The target is a class I SAM-dependent methyltransferase from an unclassified Streptomyces, and the sequence used here may be a single domain of it.

Target sequence: MFTTQDEWDRGYAEGHRYRPLTDTERTLLATHLPPAAKAPALDVGCGTGELAAHLASSGYTVDAIDWSETALAEARTRHGEAARWLRLDVEEDDGTSLNADGYDLITLRFVAPFLTFRDRTLDTLGHRLRPGGALVLITPLAADTPAERRGIALSEDELVRLPSRWAAAERHDADGLVLLILRGPAAPCR

The starting design is a 64-residue minibinder with three helices: SEEREERRQEAMVVAAPYYFRMARYKRHGDIAAARKELEETLALMKPVPDMEELMEQVRRDFES

The site includes an aromatic patch on the target (W8, Y12, W67 and F114), the acidic loop residues D89, E91 and E92 next to T116 and F117, and the stretch from E148 to I152. The binder's first helix supplies most of the contacts, while its second and third meet target W8 and T4.

Every structure and outcome described here is computed, and none is measured. Each mutant carries one or more swaps in the binder and is compared with the working design, the best so far, which is initially the starting design.

## Mutant 1: P17L

P17L is predicted to bind far more weakly and is set aside. The binder's P17, in helix 1, rests against target F114 and I152, whereas leucine reaches only F114. Binder V58 and D61 also lose their contacts with target W8 and T4. The compact proline ring may allow a close fit that a projecting side chain disturbs.

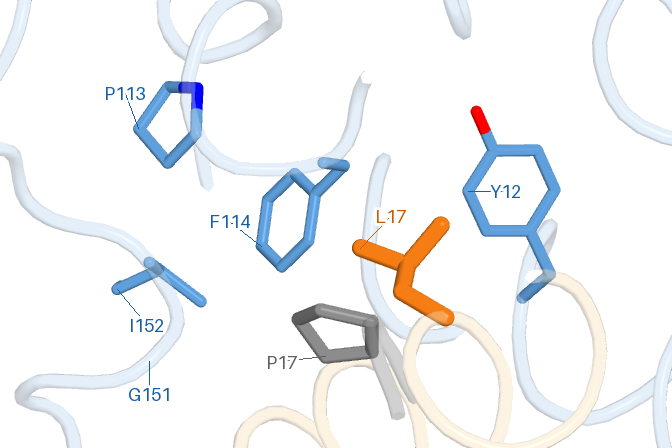
P17L near target F114 and I152, with the old side chain gray, the new one orange and target residues blue. Here and below, any dashes link polar atoms that lie close in one sampled model; the text goes by what most predictions agree on, which may be fewer bonds.

## Mutant 2: V14Q/A16I/V58H

By the score, V14Q/A16I/V58H is inferior. In helix 1, Q14 gives up target E148 but hydrogen-bonds to the backbone of G151 and I152, and I16 adds target G11 and F114 to alanine's W8 and Y12. In helix 3, H58 only grazes target T4 and W8, and binder L54 and D61 lose their contacts. Gains on one helix may be offset on another, but no single swap can be blamed.

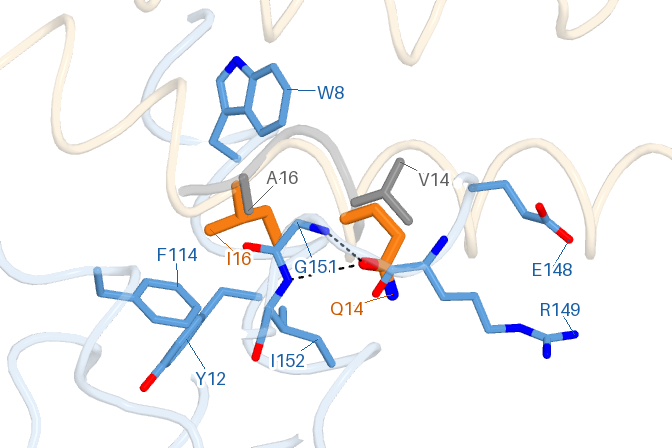
A16I and V14Q with target W8, Y12, F114, R149, G151 and I152.

## Mutant 3: A16W

A16W is predicted to bind more weakly. Tryptophan keeps alanine's contacts with target W8 and Y12 and adds W67 and F114. However, binder L54, V58 and D61 all come away from the target, suggesting that the large, rigid ring fits only at the expense of helix 3.

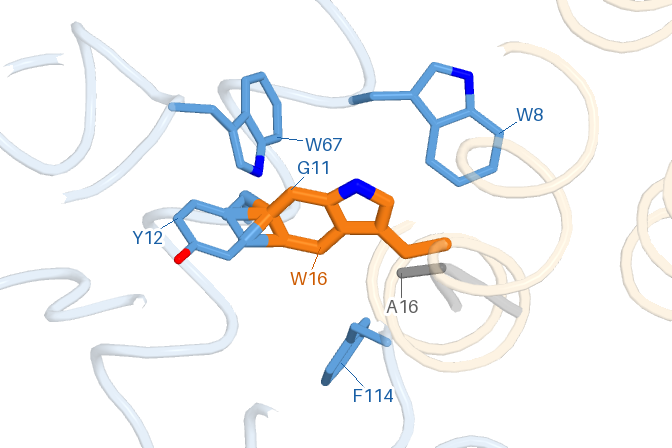
A16W among target W8, Y12, W67 and F114.

## Mutant 4: Y18W

Y18W leaves the score about where it was. Either ring lies against target G151, so the larger one finds no new partner. Contacts from binder V13 to target G15 and from binder P17 to target I152 disappear, as does the salt bridge from binder E10 to target R149, with little apparent cost.

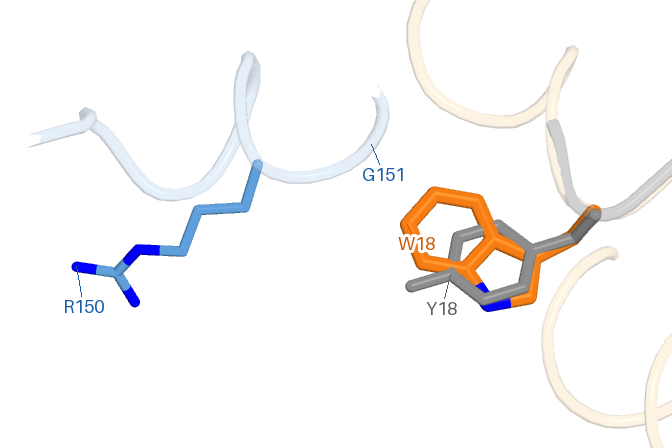
Y18W beside target R150 and G151.

## Mutant 5: M12I

Predicted binding is essentially unchanged with M12I. The binder's methionine touches target E7, W8 and G11, and the shorter isoleucine keeps W8 and G11. Nonpolar cover for W8 is preserved, and the E7 contact seems dispensable.

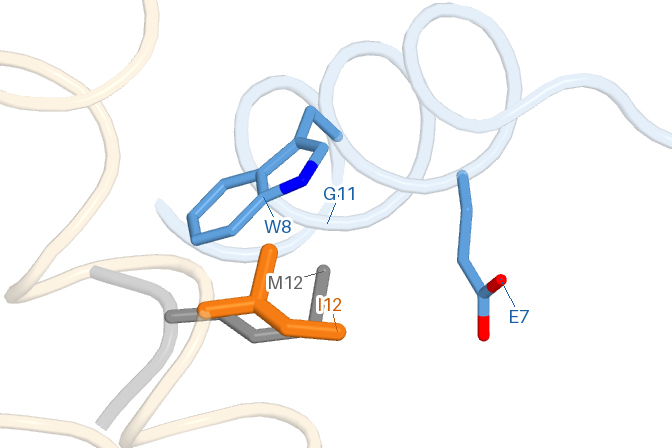
M12I next to target E7, W8 and G11.

## Mutant 6: H28Y

H28Y is inferior by the score. Like histidine, tyrosine hydrogen-bonds to target E92 and leans on F117, but it no longer packs against E92. Binder R27 gains a salt bridge to that glutamate. The smaller ring may suit the space better, although the contacts do not clearly explain the decline.

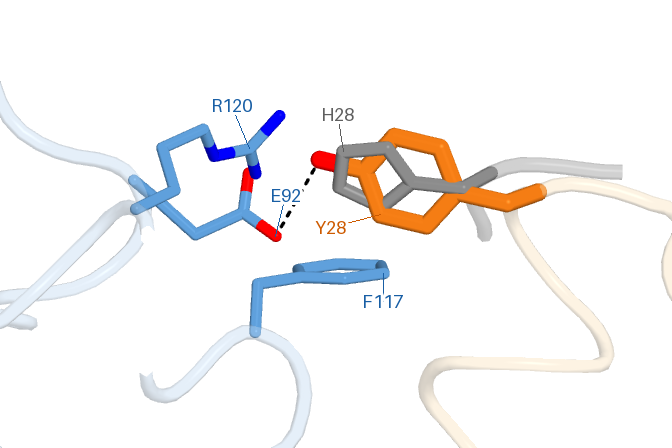
H28Y with target E92, F117 and R120.

## Mutant 7: Y19W

Y19W makes little difference to the score. The binder's tyrosine lies against target T4 and W8, and tryptophan retains both while adding Q5. Either aromatic ring appears adequate, and the starting design remains the working design.

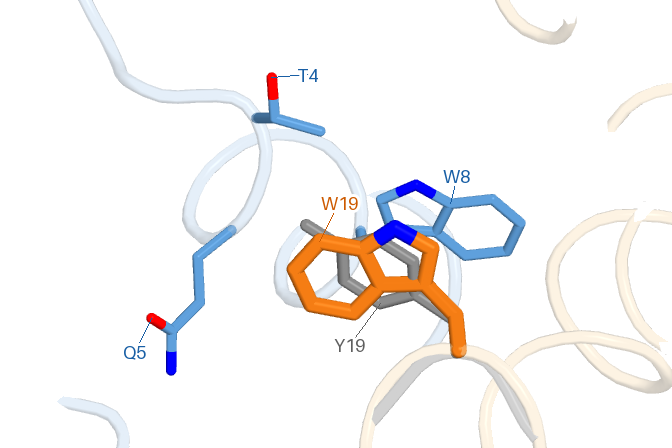
Y19W alongside target T4, Q5 and W8.

## Mutant 8: R24Y

R24Y is predicted to bind much more weakly. The binder's R24 forms salt bridges with target D89, E91 and E92 and lies against T116 and F117. With tyrosine, the binder cannot be placed reliably on the target. Losing the positive charge that complements this acidic cluster is a likely cause.

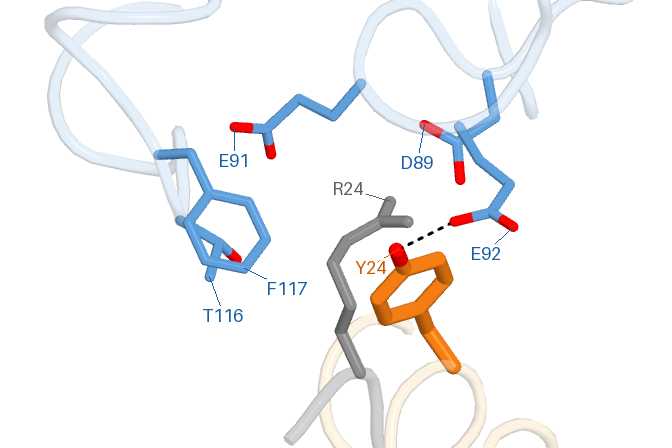
R24Y at target D89, E91, E92, T116 and F117.

## Mutant 9: P17F

The score rates P17F far inferior. Phenylalanine keeps target F114 and exchanges I152 for Y12. Binder V14, F20 and R27 gain contacts, while binder R21 loses target T116. As with leucine, a larger side chain seems to disturb the fit that proline provides.

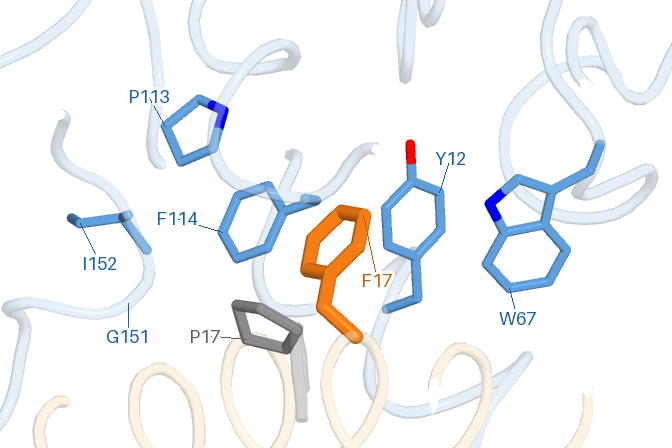
P17F near target Y12, F114 and I152.

## Mutant 10: M12S/R21D/T41S

M12S/R21D/T41S is predicted to bind far more weakly, and no dependable model of the complex emerges. The serines shorten binder M12 and T41, both of which touched target W8. Aspartate replaces an arginine that hydrogen-bonded to the backbone of target P113, and its side chain cannot normally donate such a bond. Any of these swaps could contribute.

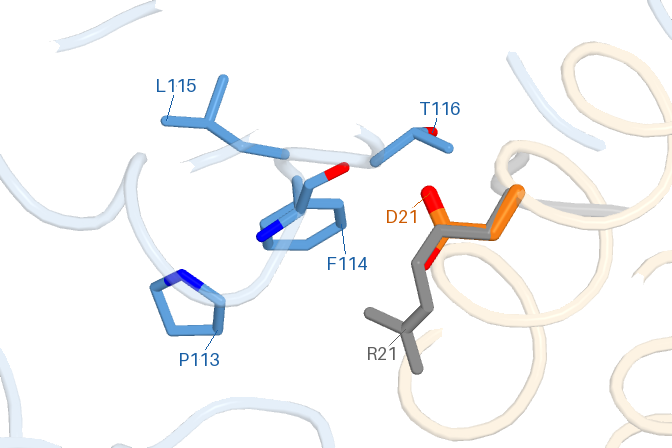
R21D overlaid on the working design's pose, with target P113, F114, L115 and T116.

## Mutant 11: R24H

R24H is inferior by the score, though less so than R24Y. Histidine hydrogen-bonds to target D89, E91 and T116, but arginine's salt bridges and its contact with F117 are gone. Binder R27 now pairs with target E92. Hydrogen bonds from a shorter, mostly neutral side chain apparently replace the charge only in part.

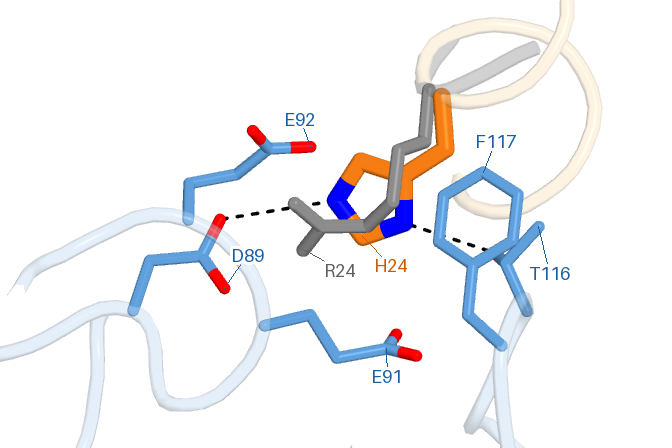
R24H facing target D89, E91, E92 and T116.

## Mutant 12: R21K

R21K is predicted to bind more tightly and becomes the working design. Lysine preserves the hydrogen bond to the backbone of target P113 and the contact with T116, and it touches F114 in place of L115. Its slimmer tip may fit better, despite the like charge of target R118 nearby, but the contacts leave the reason uncertain.

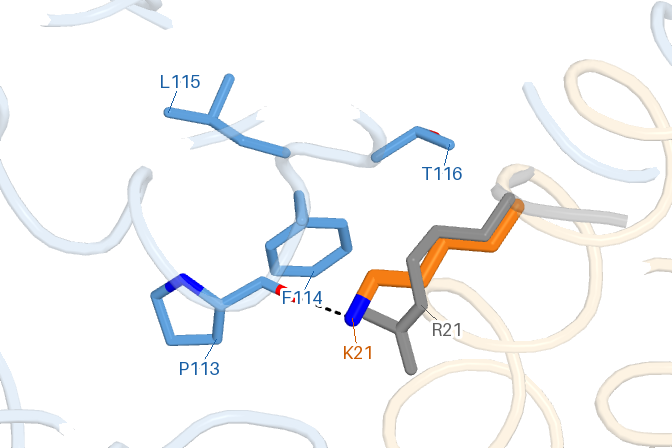
R21K beside target P113, F114, L115 and T116.

## Mutant 13: V14G/A16M/R27K

V14G/A16M/R27K is superior by the score, and all three swaps join R21K in the working design. M16 extends alanine's contacts with target W8 and Y12 to H16 and F114, and binder F20 gains target D9 and Y12. G14 only brushes target E148 and R149, against which valine had rested. K27 skims target E92, whereas arginine hydrogen-bonded to Q5.

Flexible methionine may fill the aromatic patch without loosening helix 3, as happened in the mutants with isoleucine or tryptophan here. The gain nevertheless belongs to the three swaps together.

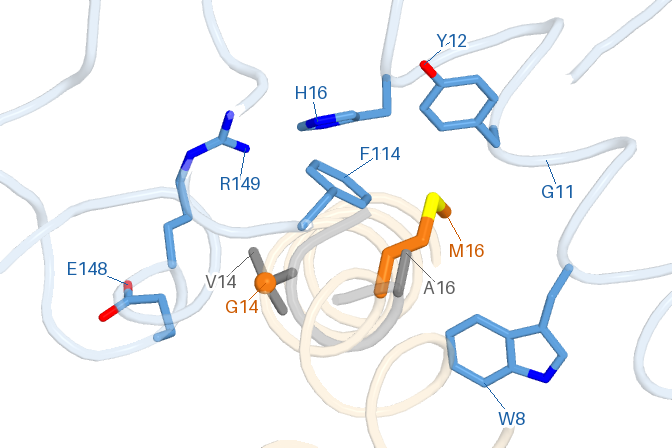
A16M and V14G with target W8, Y12, H16, F114, E148 and R149.

## Mutant 14: E10Q/A15R/M45S

E10Q/A15R/M45S is predicted to bind much more weakly. Neutral Q10 still touches target R149 but loses the salt bridge. Binder A15 and M45, the latter in helix 2, both met target W8, and neither replacement holds a stable contact. Binder E40 also loses its salt bridge to target R150. Lost charge pairing and reduced cover for W8 may both matter.

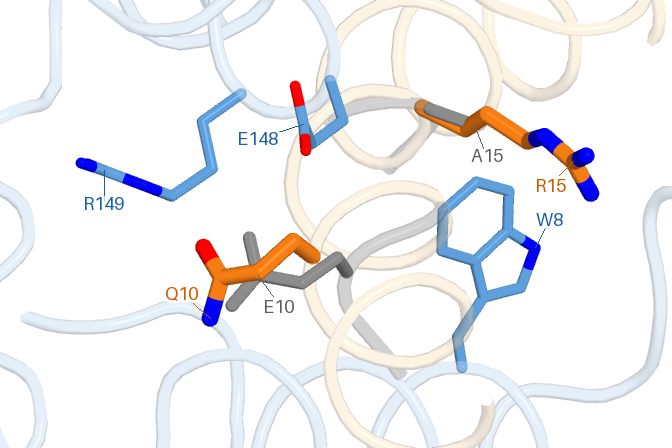
E10Q and A15R with target W8, E148 and R149.

## Mutant 15: A11V

With A11V, the score hardly moves. The binder's alanine has no lasting target contact, and valine only grazes target E148, suggesting a peripheral position. Binder Y19 loses a hydrogen bond to the backbone of target Q5, and binder F20 loses target D9, without evident penalty.

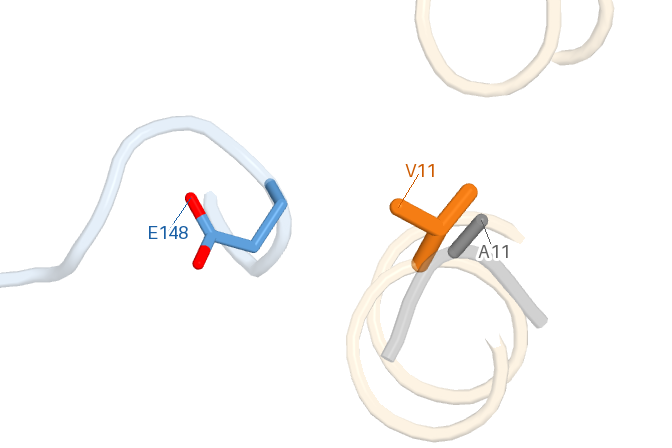
A11V near target E148.

## Mutant 16: P17A/Y18M/K27R

By the score, P17A/Y18M/K27R is far inferior. A17 keeps target F114 and G151 but loses I152. M18 scarcely reaches target G151, whereas tyrosine covered both it and R150, and R27 brushes target Q5 instead of E92. The result agrees with the other proline replacements and hints that small size alone is insufficient, although the swaps cannot be separated.

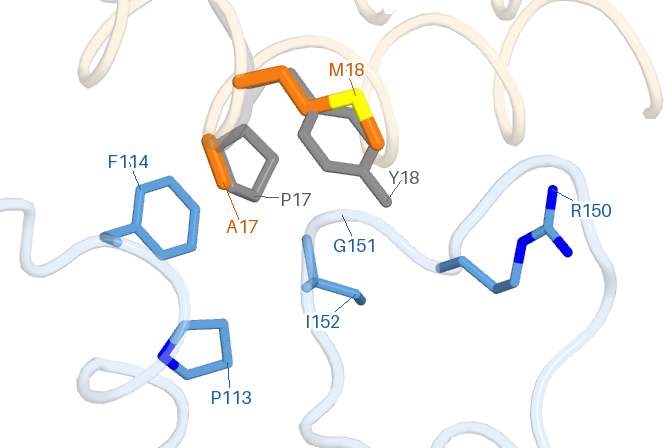
P17A and Y18M with target F114, R150, G151 and I152.

## Mutant 17: A15S

A15S is predicted to bind about as tightly as the working design and is not kept. The more polar serine loses alanine's contact with target W8, while binder M16 leaves target H16 and binder Y19 leaves target Q5. None of these contacts seems essential.

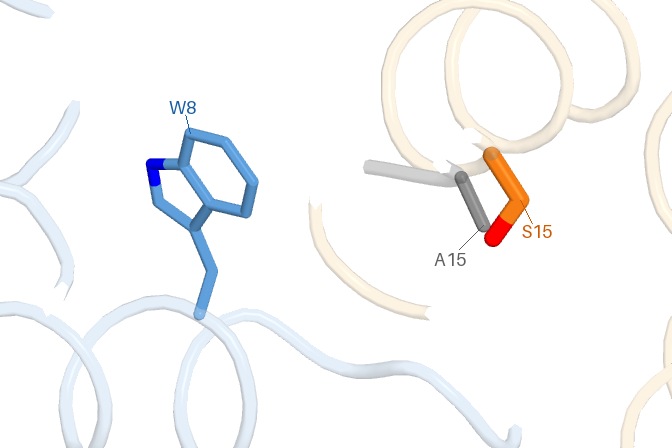
A15S beside target W8.

## The final design

The best design overall is mutant 13, which carries V14G/A16M/R21K/R27K relative to the start. It is far superior to the starting design by the score, and its interface is predicted with confidence.

Final sequence: SEEREERRQEAMVGAMPYYFKMARYKKHGDIAAARKELEETLALMKPVPDMEELMEQVRRDFES

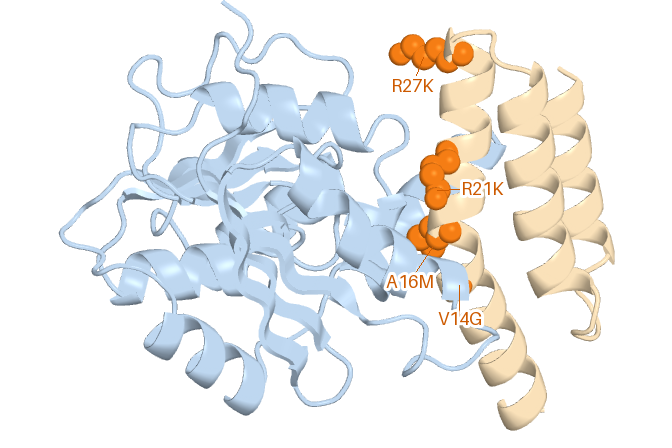
The final complex, with the target pale blue, the binder pale orange and the side chains that differ from the start as orange spheres.

The predictions favor a binder whose first helix joins the target's aromatic patch to its acidic loop. The clearest preferences are arginine at binder position 24, facing target D89, E91 and E92, and proline at 17, against target F114, G151 and I152. Lysine is favored over arginine at 21, where it bonds to the target backbone, and histidine over tyrosine at 28, beside target E92.

Around target W8, the favored design offers nonpolar side chains from all three helices, including M16, F20, M45, L54 and V58, although methionine at 16 is supported only in combination with G14 and K27. Binder positions 11, 12, 15, 18 and 19 tolerate conservative swaps, with no predicted gain. The predictions argue against replacing P17, removing the charge at 24 or placing tryptophan at 16, and more tentatively against an acid at 21 or several polar swaps around target W8.